# Substitutions in a nanobody against a heavy-metal-associated domain

The target is a heavy-metal-associated domain-containing protein from Neglectibacter, possibly a single domain of it. The site poses a mixed chemical problem: a binder must cover sulfur-containing side chains and accommodate charges of both signs, across helices and adjoining loops. Nothing here is measured in an experiment; all structures and binding effects are computed predictions.

Target sequence: MFGKKDRQEIKIGINGMHCEMCSARMQKAFLDAKGVLKAEVSLSDKCADIVYDAGKISAKDLKNIVTETGYEPV

Starting nanobody: QVKLEESGGGLVQAGGSLRLSCAASERPSNLYAMAWFRQAPGAEREFVAVIDWITDIAYYADSVKGRFTISRDNAKVTVYLQMNNLKREDTAVYFCAVATSPRSGFRPEDYDYWGQGTQVTVSS

Predicted starting complex, target first:
Amino acid sequence: MFGKKDRQEIKIGINGMHCEMCSARMQKAFLDAKGVLKAEVSLSDKCADIVYDAGKISAKDLKNIVTETGYEPV
Amino acid sequence: QVKLEESGGGLVQAGGSLRLSCAASERPSNLYAMAWFRQAPGAEREFVAVIDWITDIAYYADSVKGRFTISRDNAKVTVYLQMNNLKREDTAVYFCAVATSPRSGFRPEDYDYWGQGTQVTVSS
Repeated sequence: MFGKKDRQEIKIGINGMHCEMCSARMQKAFLDAKGVLKAEVSLSDKCADIVYDAGKISAKDLKNIVTETGYEPV
Repeated sequence: QVKLEESGGGLVQAGGSLRLSCAASERPSNLYAMAWFRQAPGAEREFVAVIDWITDIAYYADSVKGRFTISRDNAKVTVYLQMNNLKREDTAVYFCAVATSPRSGFRPEDYDYWGQGTQVTVSS
């Protein structure tokens, strides 16, 4: 139990990213969050691919990070 | 209301340097970026440089890369533009701009507040 990771993957659509500054902001916000193991934000695909520890952070929390960064999860 | 005050413009010989400053009168509630744009007579306002206030990453127009450096003082809500190896093509009014929404980018319409501009004139 202790030290065991509940590794999950999710793809989150994101509206409102218009330039490389936007995607860089979004990437930093995900990677700064505790429980996020990997994050790849695609400006062209308008999405983020997240690998996370579900014991530390939920899919709902990840979508809230999008909103709190100033973008819209879809 | 946020007001922006540019300073540091003037007349300089080609190859010379100038340092522009732009101070905000107060910190915007959602400060996403501060940028420099410029406008030559008869031309449209064009992007020069931006510093992202969230990531601290700087971005430059191709025409100024390697010659201009944007920097900031977060405590003073101030952005600077160090302009080296100035060329006659750099002659323009330079405008400071602030983005207060996350759609900030490389176009004038991405910015919410603008300074009055400071003239930079590069002579031979």

Numbering is sequential along each chain and follows no antibody scheme. At the start, the target's helical Arg25 touches the binder's Tyr32, Asp52, Ile54, Thr55, Pro102 and Ser104. Its neighbor Met21 meets the binder's Val50, Asp52, Tyr59 and Phe106. Every substitution is made in the binder and compared with the parent sequence, the best design up to that point.

## Aspartate 52 to glutamate

Predicted binding under aspartate 52 to glutamate is severely impaired. In CDR2, Asp52 touches the target's Met21 and forms a salt bridge with Arg25, whereas the variant has no reliable docking position. Glutamate keeps the charge but adds a methylene, suggesting that the carboxylate's reach matters.

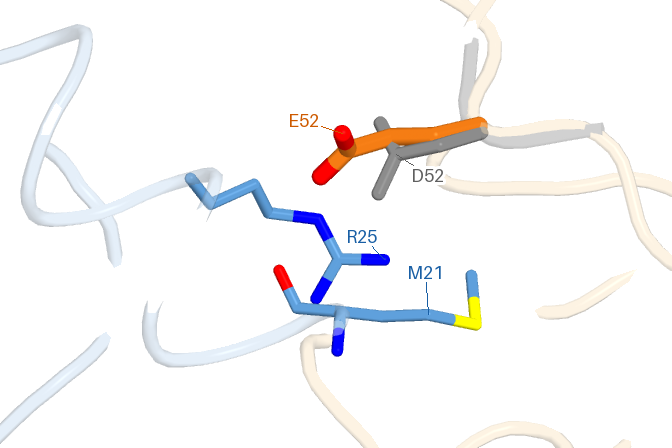
Aspartate 52 to glutamate is overlaid on the parent pose, with the old side chain gray, the new one orange and target Met21 and Arg25 blue. The close-ups each come from a single predicted structure, whose polar contacts are dashed; the discussion ignores those that don't recur across predictions.

## Aspartate 52 to tyrosine and threonine 55 to leucine

If tested, this pair should come out far behind the parent sequence. Tyrosine removes the charge facing the target's Arg25, and leucine enlarges a CDR2 residue lying against Arg25 and Lys28. The model cannot place this variant dependably, and either change could be responsible.

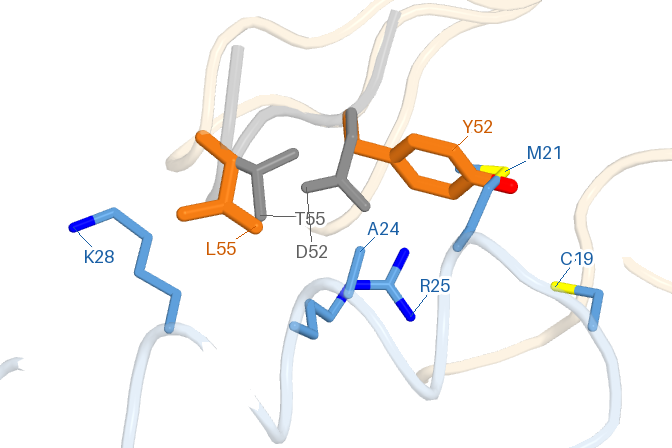
Tyr52 and Leu55 are overlaid on the parent pose near target Met21, Arg25 and Lys28.

## Phenylalanine 106 to methionine

The model suggests that phenylalanine 106 to methionine leaves affinity much lower than before. The CDR3 ring covers the target's Cys19 and Met21, and without it the docking becomes uncertain. Methionine is also hydrophobic, so the sulfur-rich patch may need a flat, rigid partner.

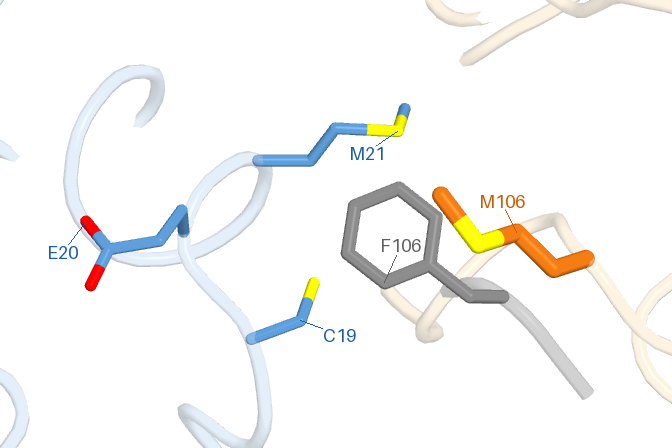
Phenylalanine 106 to methionine is shown beside target Cys19, Glu20 and Met21.

## Threonine 55 to tyrosine and proline 102 to isoleucine

Given these substitutions, the model would expect diminished binding. In CDR3, Pro102 rests against the target's Gly70 and Tyr71 and makes backbone hydrogen bonds to Arg25 and Tyr71. Both replacements add bulk at existing contacts and may crowd them, but no trustworthy complex emerges to show how.

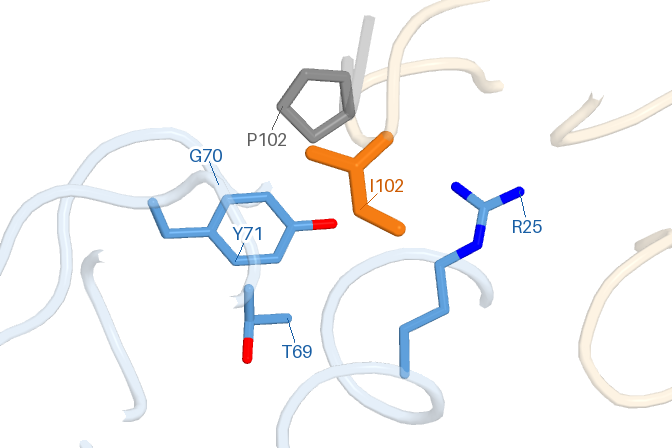
Proline 102 to isoleucine is shown with target Arg25, Thr69, Gly70 and Tyr71.

## Tyrosine 59 to lysine and arginine 103 to lysine

Modelled binding under this pair is greatly impaired, and the orientation is unresolved. Tyr59 in CDR2 lies against the target's Glu20 and Met21, while Arg103 in CDR3 has no persistent contact. Losing the ring over Met21 may outweigh any attraction between lysine and Glu20, though the changes are not separated.

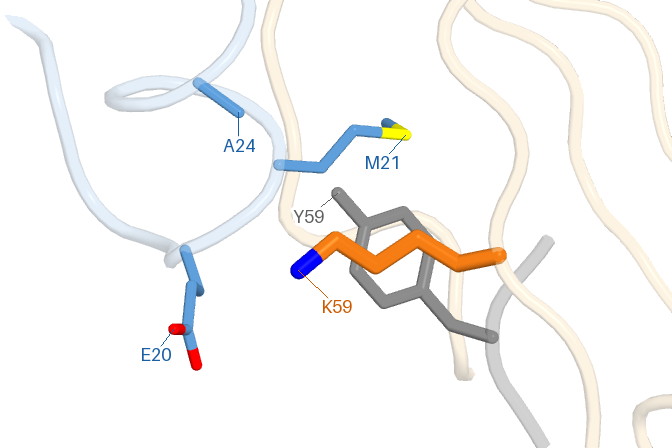
Tyrosine 59 to lysine is shown near target Glu20, Met21 and Ala24.

## Aspartate 52 to glycine and phenylalanine 106 to tryptophan

This variant is predicted to fall well behind the parent sequence, with no settled binding mode. Glycine deletes the salt bridge to the target's Arg25, while tryptophan brings a larger ring to Cys19 and Met21. The lost charge could suffice, so tryptophan cannot be judged separately.

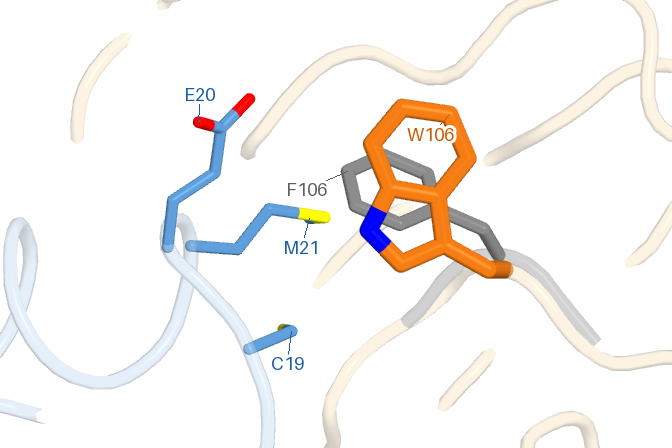
Phenylalanine 106 to tryptophan is overlaid on the parent pose by target Cys19, Glu20 and Met21.

## Phenylalanine 106 to aspartate

The model suggests that phenylalanine 106 to aspartate leaves affinity far lower, and it finds no convincing complex. A small carboxylate probably cannot cover the target's Cys19 and Met21 as the ring does, and nearby Glu20 may repel it.

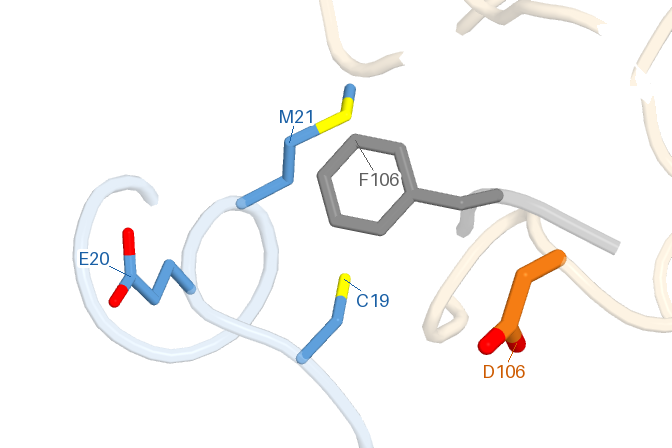
Phenylalanine 106 to aspartate is shown with target Cys19, Glu20 and Met21.

## Aspartate 52 to arginine and isoleucine 54 to lysine

Given this pair, the model would expect sharply diminished binding. Both original CDR2 residues touch the target's Arg25; the variant's placement is indeterminate. Two positive side chains facing an arginine plausibly turn attraction into repulsion.

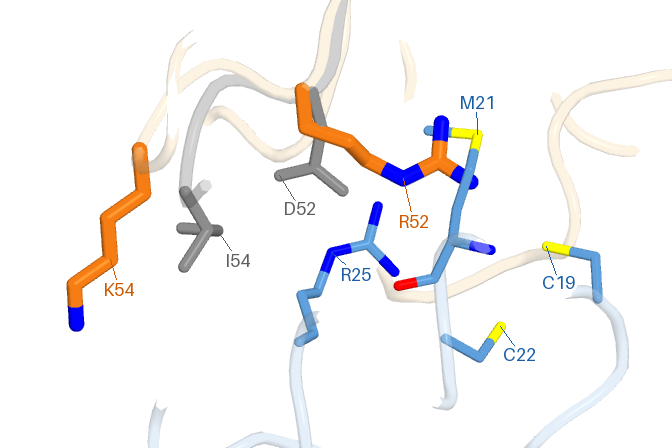
Arg52 and Lys54 are overlaid on the parent pose near target Met21, Cys22 and Arg25.

## Tyrosine 59 to glutamine and serine 104 to aspartate

Computed binding under these substitutions is heavily impaired. Glutamine removes the ring against the target's Glu20 and Met21, and aspartate replaces a CDR3 hydroxyl that hydrogen bonds to Arg25. An acid might seem to suit arginine, but no dependable arrangement appears, and neither change can be singled out.

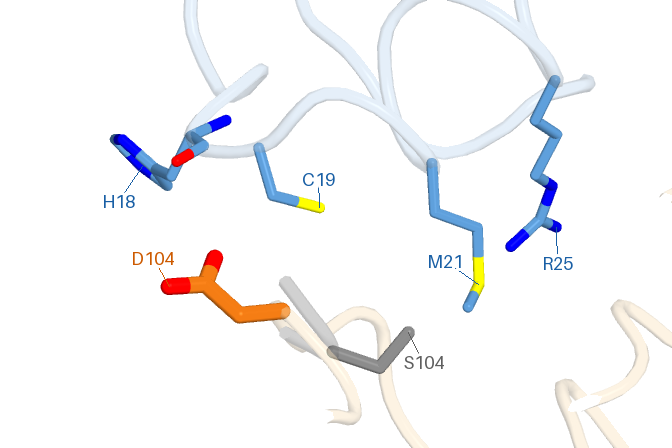
Serine 104 to aspartate is shown near target His18, Cys19, Met21 and Arg25.

## Isoleucine 54 to phenylalanine and phenylalanine 106 to glycine

If tested, this variant should trail the parent sequence by a wide margin. It adds a ring beside the target's Arg25 and removes the one covering Cys19 and Met21, leaving the docking unclear. The earlier single substitutions at 106 make glycine the likelier cause.

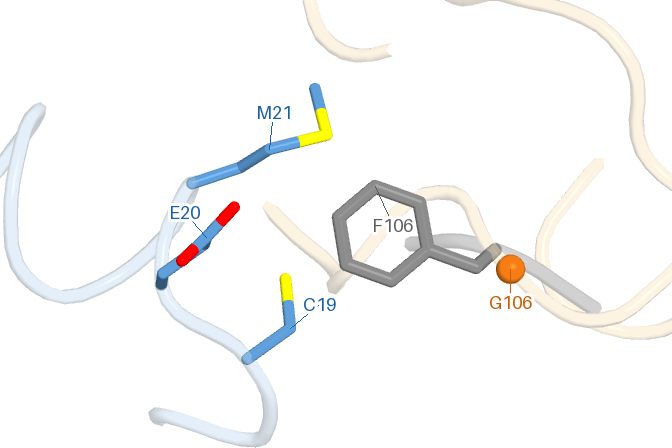
Phenylalanine 106 to glycine is overlaid on the parent pose by target Cys19, Glu20 and Met21.

## Proline 102 to alanine and arginine 103 to glutamate

The model suggests that this pair leaves affinity higher than before. Ala102 retains the backbone hydrogen bonds to the target's Arg25 and Tyr71 and the contacts with Gly70 and Tyr71. Unlike the arginine, Glu103 settles against the target's loop residues Gly16 and His18. That added contact may explain the gain, although the changes come together. Both enter the parent sequence.

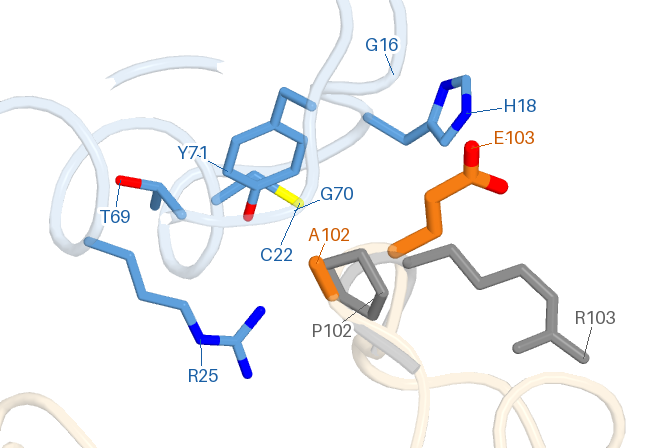
Ala102 and Glu103 are shown with target Gly16, His18, Arg25, Gly70 and Tyr71.

## Isoleucine 54 to phenylalanine

Given isoleucine 54 to phenylalanine, the model would expect improved binding. Isoleucine touches only the target's Arg25, while phenylalanine spans Arg25, Lys28 and Ala29, probably lying along the nonpolar stems of the basic side chains. The binder's Asp52 packs less against Arg25 but keeps its salt bridge. The result also fits Gly106 having caused the earlier loss, and Phe54 is carried forward.

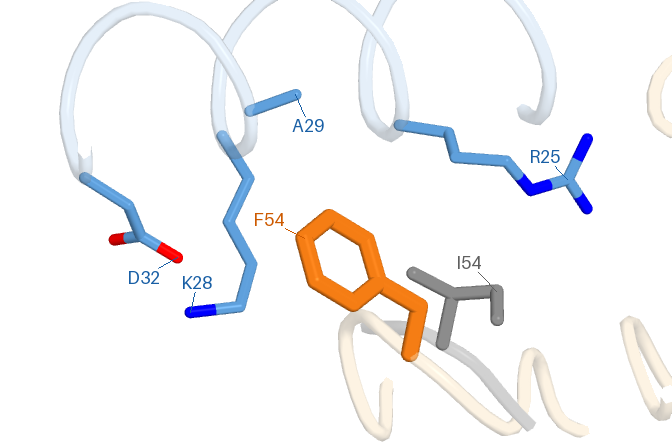
Isoleucine 54 to phenylalanine is shown with target Arg25, Lys28, Ala29 and Asp32.

## Alanine 33 to leucine

Predicted binding under alanine 33 to leucine is improved. This CDR1 alanine only grazes the target's Met21, whereas leucine sits against it, likely filling a hydrophobic gap. The binder's Glu103 gains a hydrogen bond to the target's His18, while Asp52 loses contact with Met21 and Ser104 loses its hydrogen bond to Arg25. Leu33 joins the parent sequence.

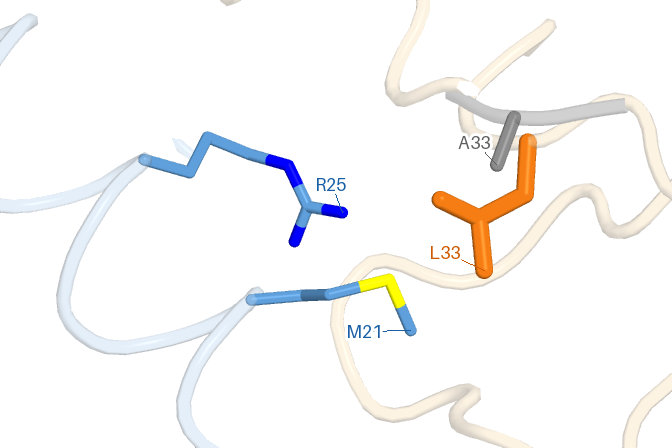
Alanine 33 to leucine is shown beside target Met21 and Arg25.

## Tyrosine 32 to isoleucine

This variant is expected to come out far behind the parent sequence. Tyr32 in CDR1 lies against the target's Arg25 and, in the current parent, hydrogen bonds to the backbone of Thr69. Isoleucine has neither ring nor hydroxyl, which may explain why the model cannot dock it reliably.

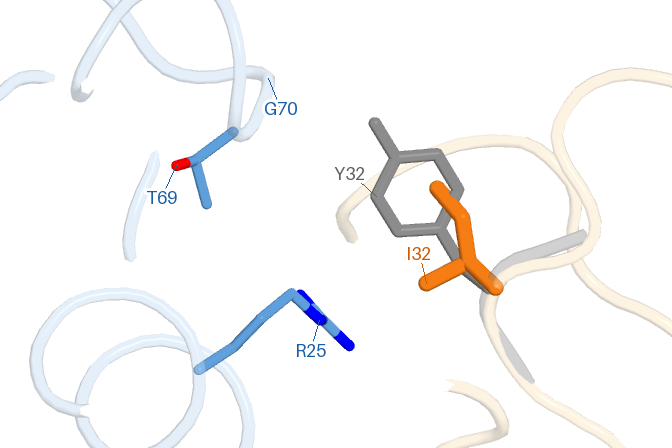
Tyrosine 32 to isoleucine is overlaid on the parent pose near target Arg25, Thr69 and Gly70.

## Asparagine 30 to serine

The model suggests that asparagine 30 to serine leaves affinity about where it was. Neither side chain at this CDR1 position makes lasting contact with the target, so the exchange probably has little to act on. The parent sequence keeps Asn30.

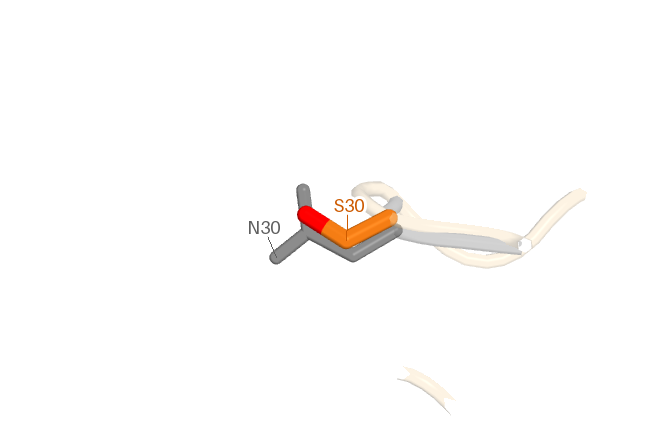
Asparagine 30 to serine is shown with no target residue close enough to draw.

## Threonine 55 to tyrosine

Given threonine 55 to tyrosine, the model would expect greatly diminished binding. Tyrosine keeps the contacts with the target's Arg25 and Lys28 and adds Ala29. The binder's Glu103 also gains contact with the target's Tyr71, and Phe106 with Glu20. However, the binder's Phe54 loses Arg25 and Lys28, and Tyr32 loses its hydrogen bond to Thr69. The new ring seems to displace better interactions, consistent with the losses in both earlier variants that enlarge position 55.

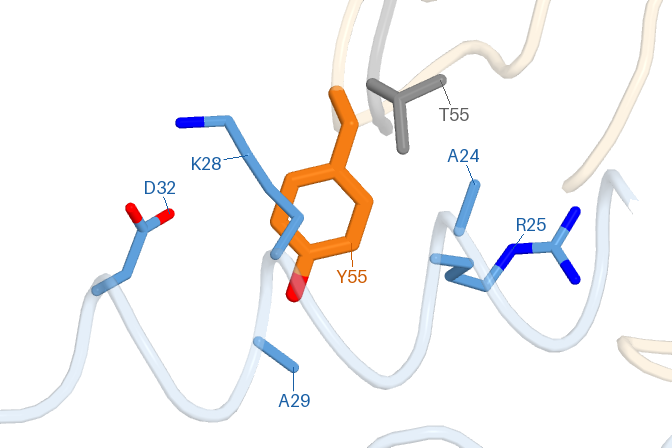
Threonine 55 to tyrosine is shown with target Ala24, Arg25, Lys28, Ala29 and Asp32.

## Glycine 105 to asparagine

Modelled binding under glycine 105 to asparagine is strongly impaired. This CDR3 glycine just brushes the target's Cys19 and Met21. Asparagine contacts Cys19 directly, but the binder's Phe106 loses that residue and Tyr59 loses the target's Glu20. A side chain here may wedge the rings away or distort the loop.

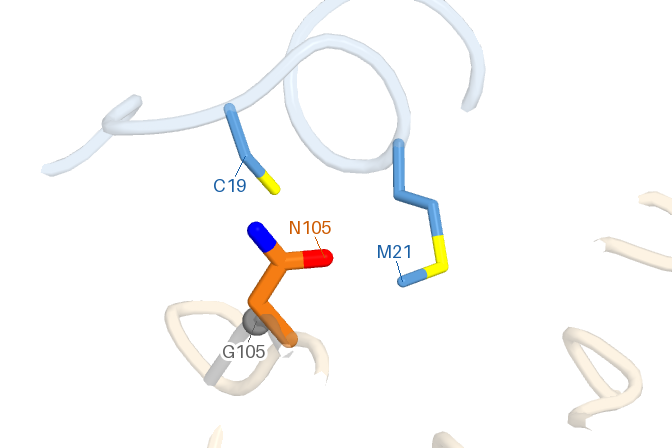
Glycine 105 to asparagine is shown beside target Cys19 and Met21.

## Glutamate 103 to arginine

If tested, this reversion should land far behind the parent sequence. Glu103 touches the target's Gly16 and His18 and hydrogen bonds to the histidine; with arginine, the complex becomes uncertain. This isolates a preference for glutamate in the current background, plausibly because its carboxylate suits histidine. Any contribution from the binder's Ala102 remains unknown.

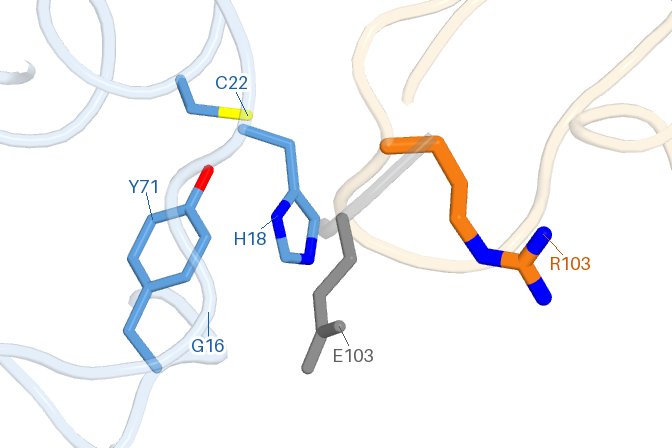
Glutamate 103 to arginine is overlaid on the parent pose near target Gly16, His18, Cys22 and Tyr71.

## The resulting design and the target's preferences

The best design carries Leu33, Phe54, Ala102 and Glu103. It is predicted to bind far better than the starting nanobody, with a confidently modelled interface.

Final sequence: QVKLEESGGGLVQAGGSLRLSCAASERPSNLYLMAWFRQAPGAEREFVAVIDWFTDIAYYADSVKGRFTISRDNAKVTVYLQMNNLKREDTAVYFCAVATSAESGFRPEDYDYWGQGTQVTVSS

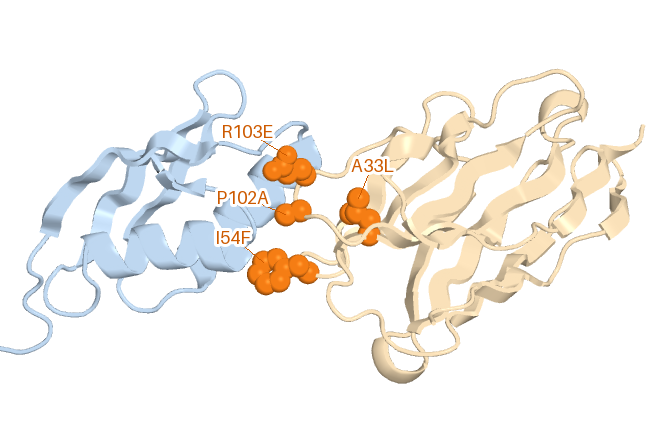
The whole final complex shows the target in pale blue and the binder in pale orange, with substituted side chains as orange spheres.

The predictions favor surrounding the target's Arg25 with a short acid at binder position 52, tyrosine at 32 and an aromatic ring at 54 that extends to Lys28 and Ala29. Around the target's Met21 and Cys19, they favor hydrophobic cover from leucine at 33 and phenylalanine at 106, alongside Val50, which is never varied, and Tyr59, which is changed only in pairs. At the target's loops, they favor a compact residue at 102 that keeps its backbone hydrogen bonds, and glutamate at 103 facing His18.

They disfavor lengthening or removing the acid at 52, losing the rings at 32 or 106, adding bulk at 55 or 105, and placing arginine at 103. Added surface appears to help where it fills open space and to hurt where it dislodges the neighboring aromatic residues.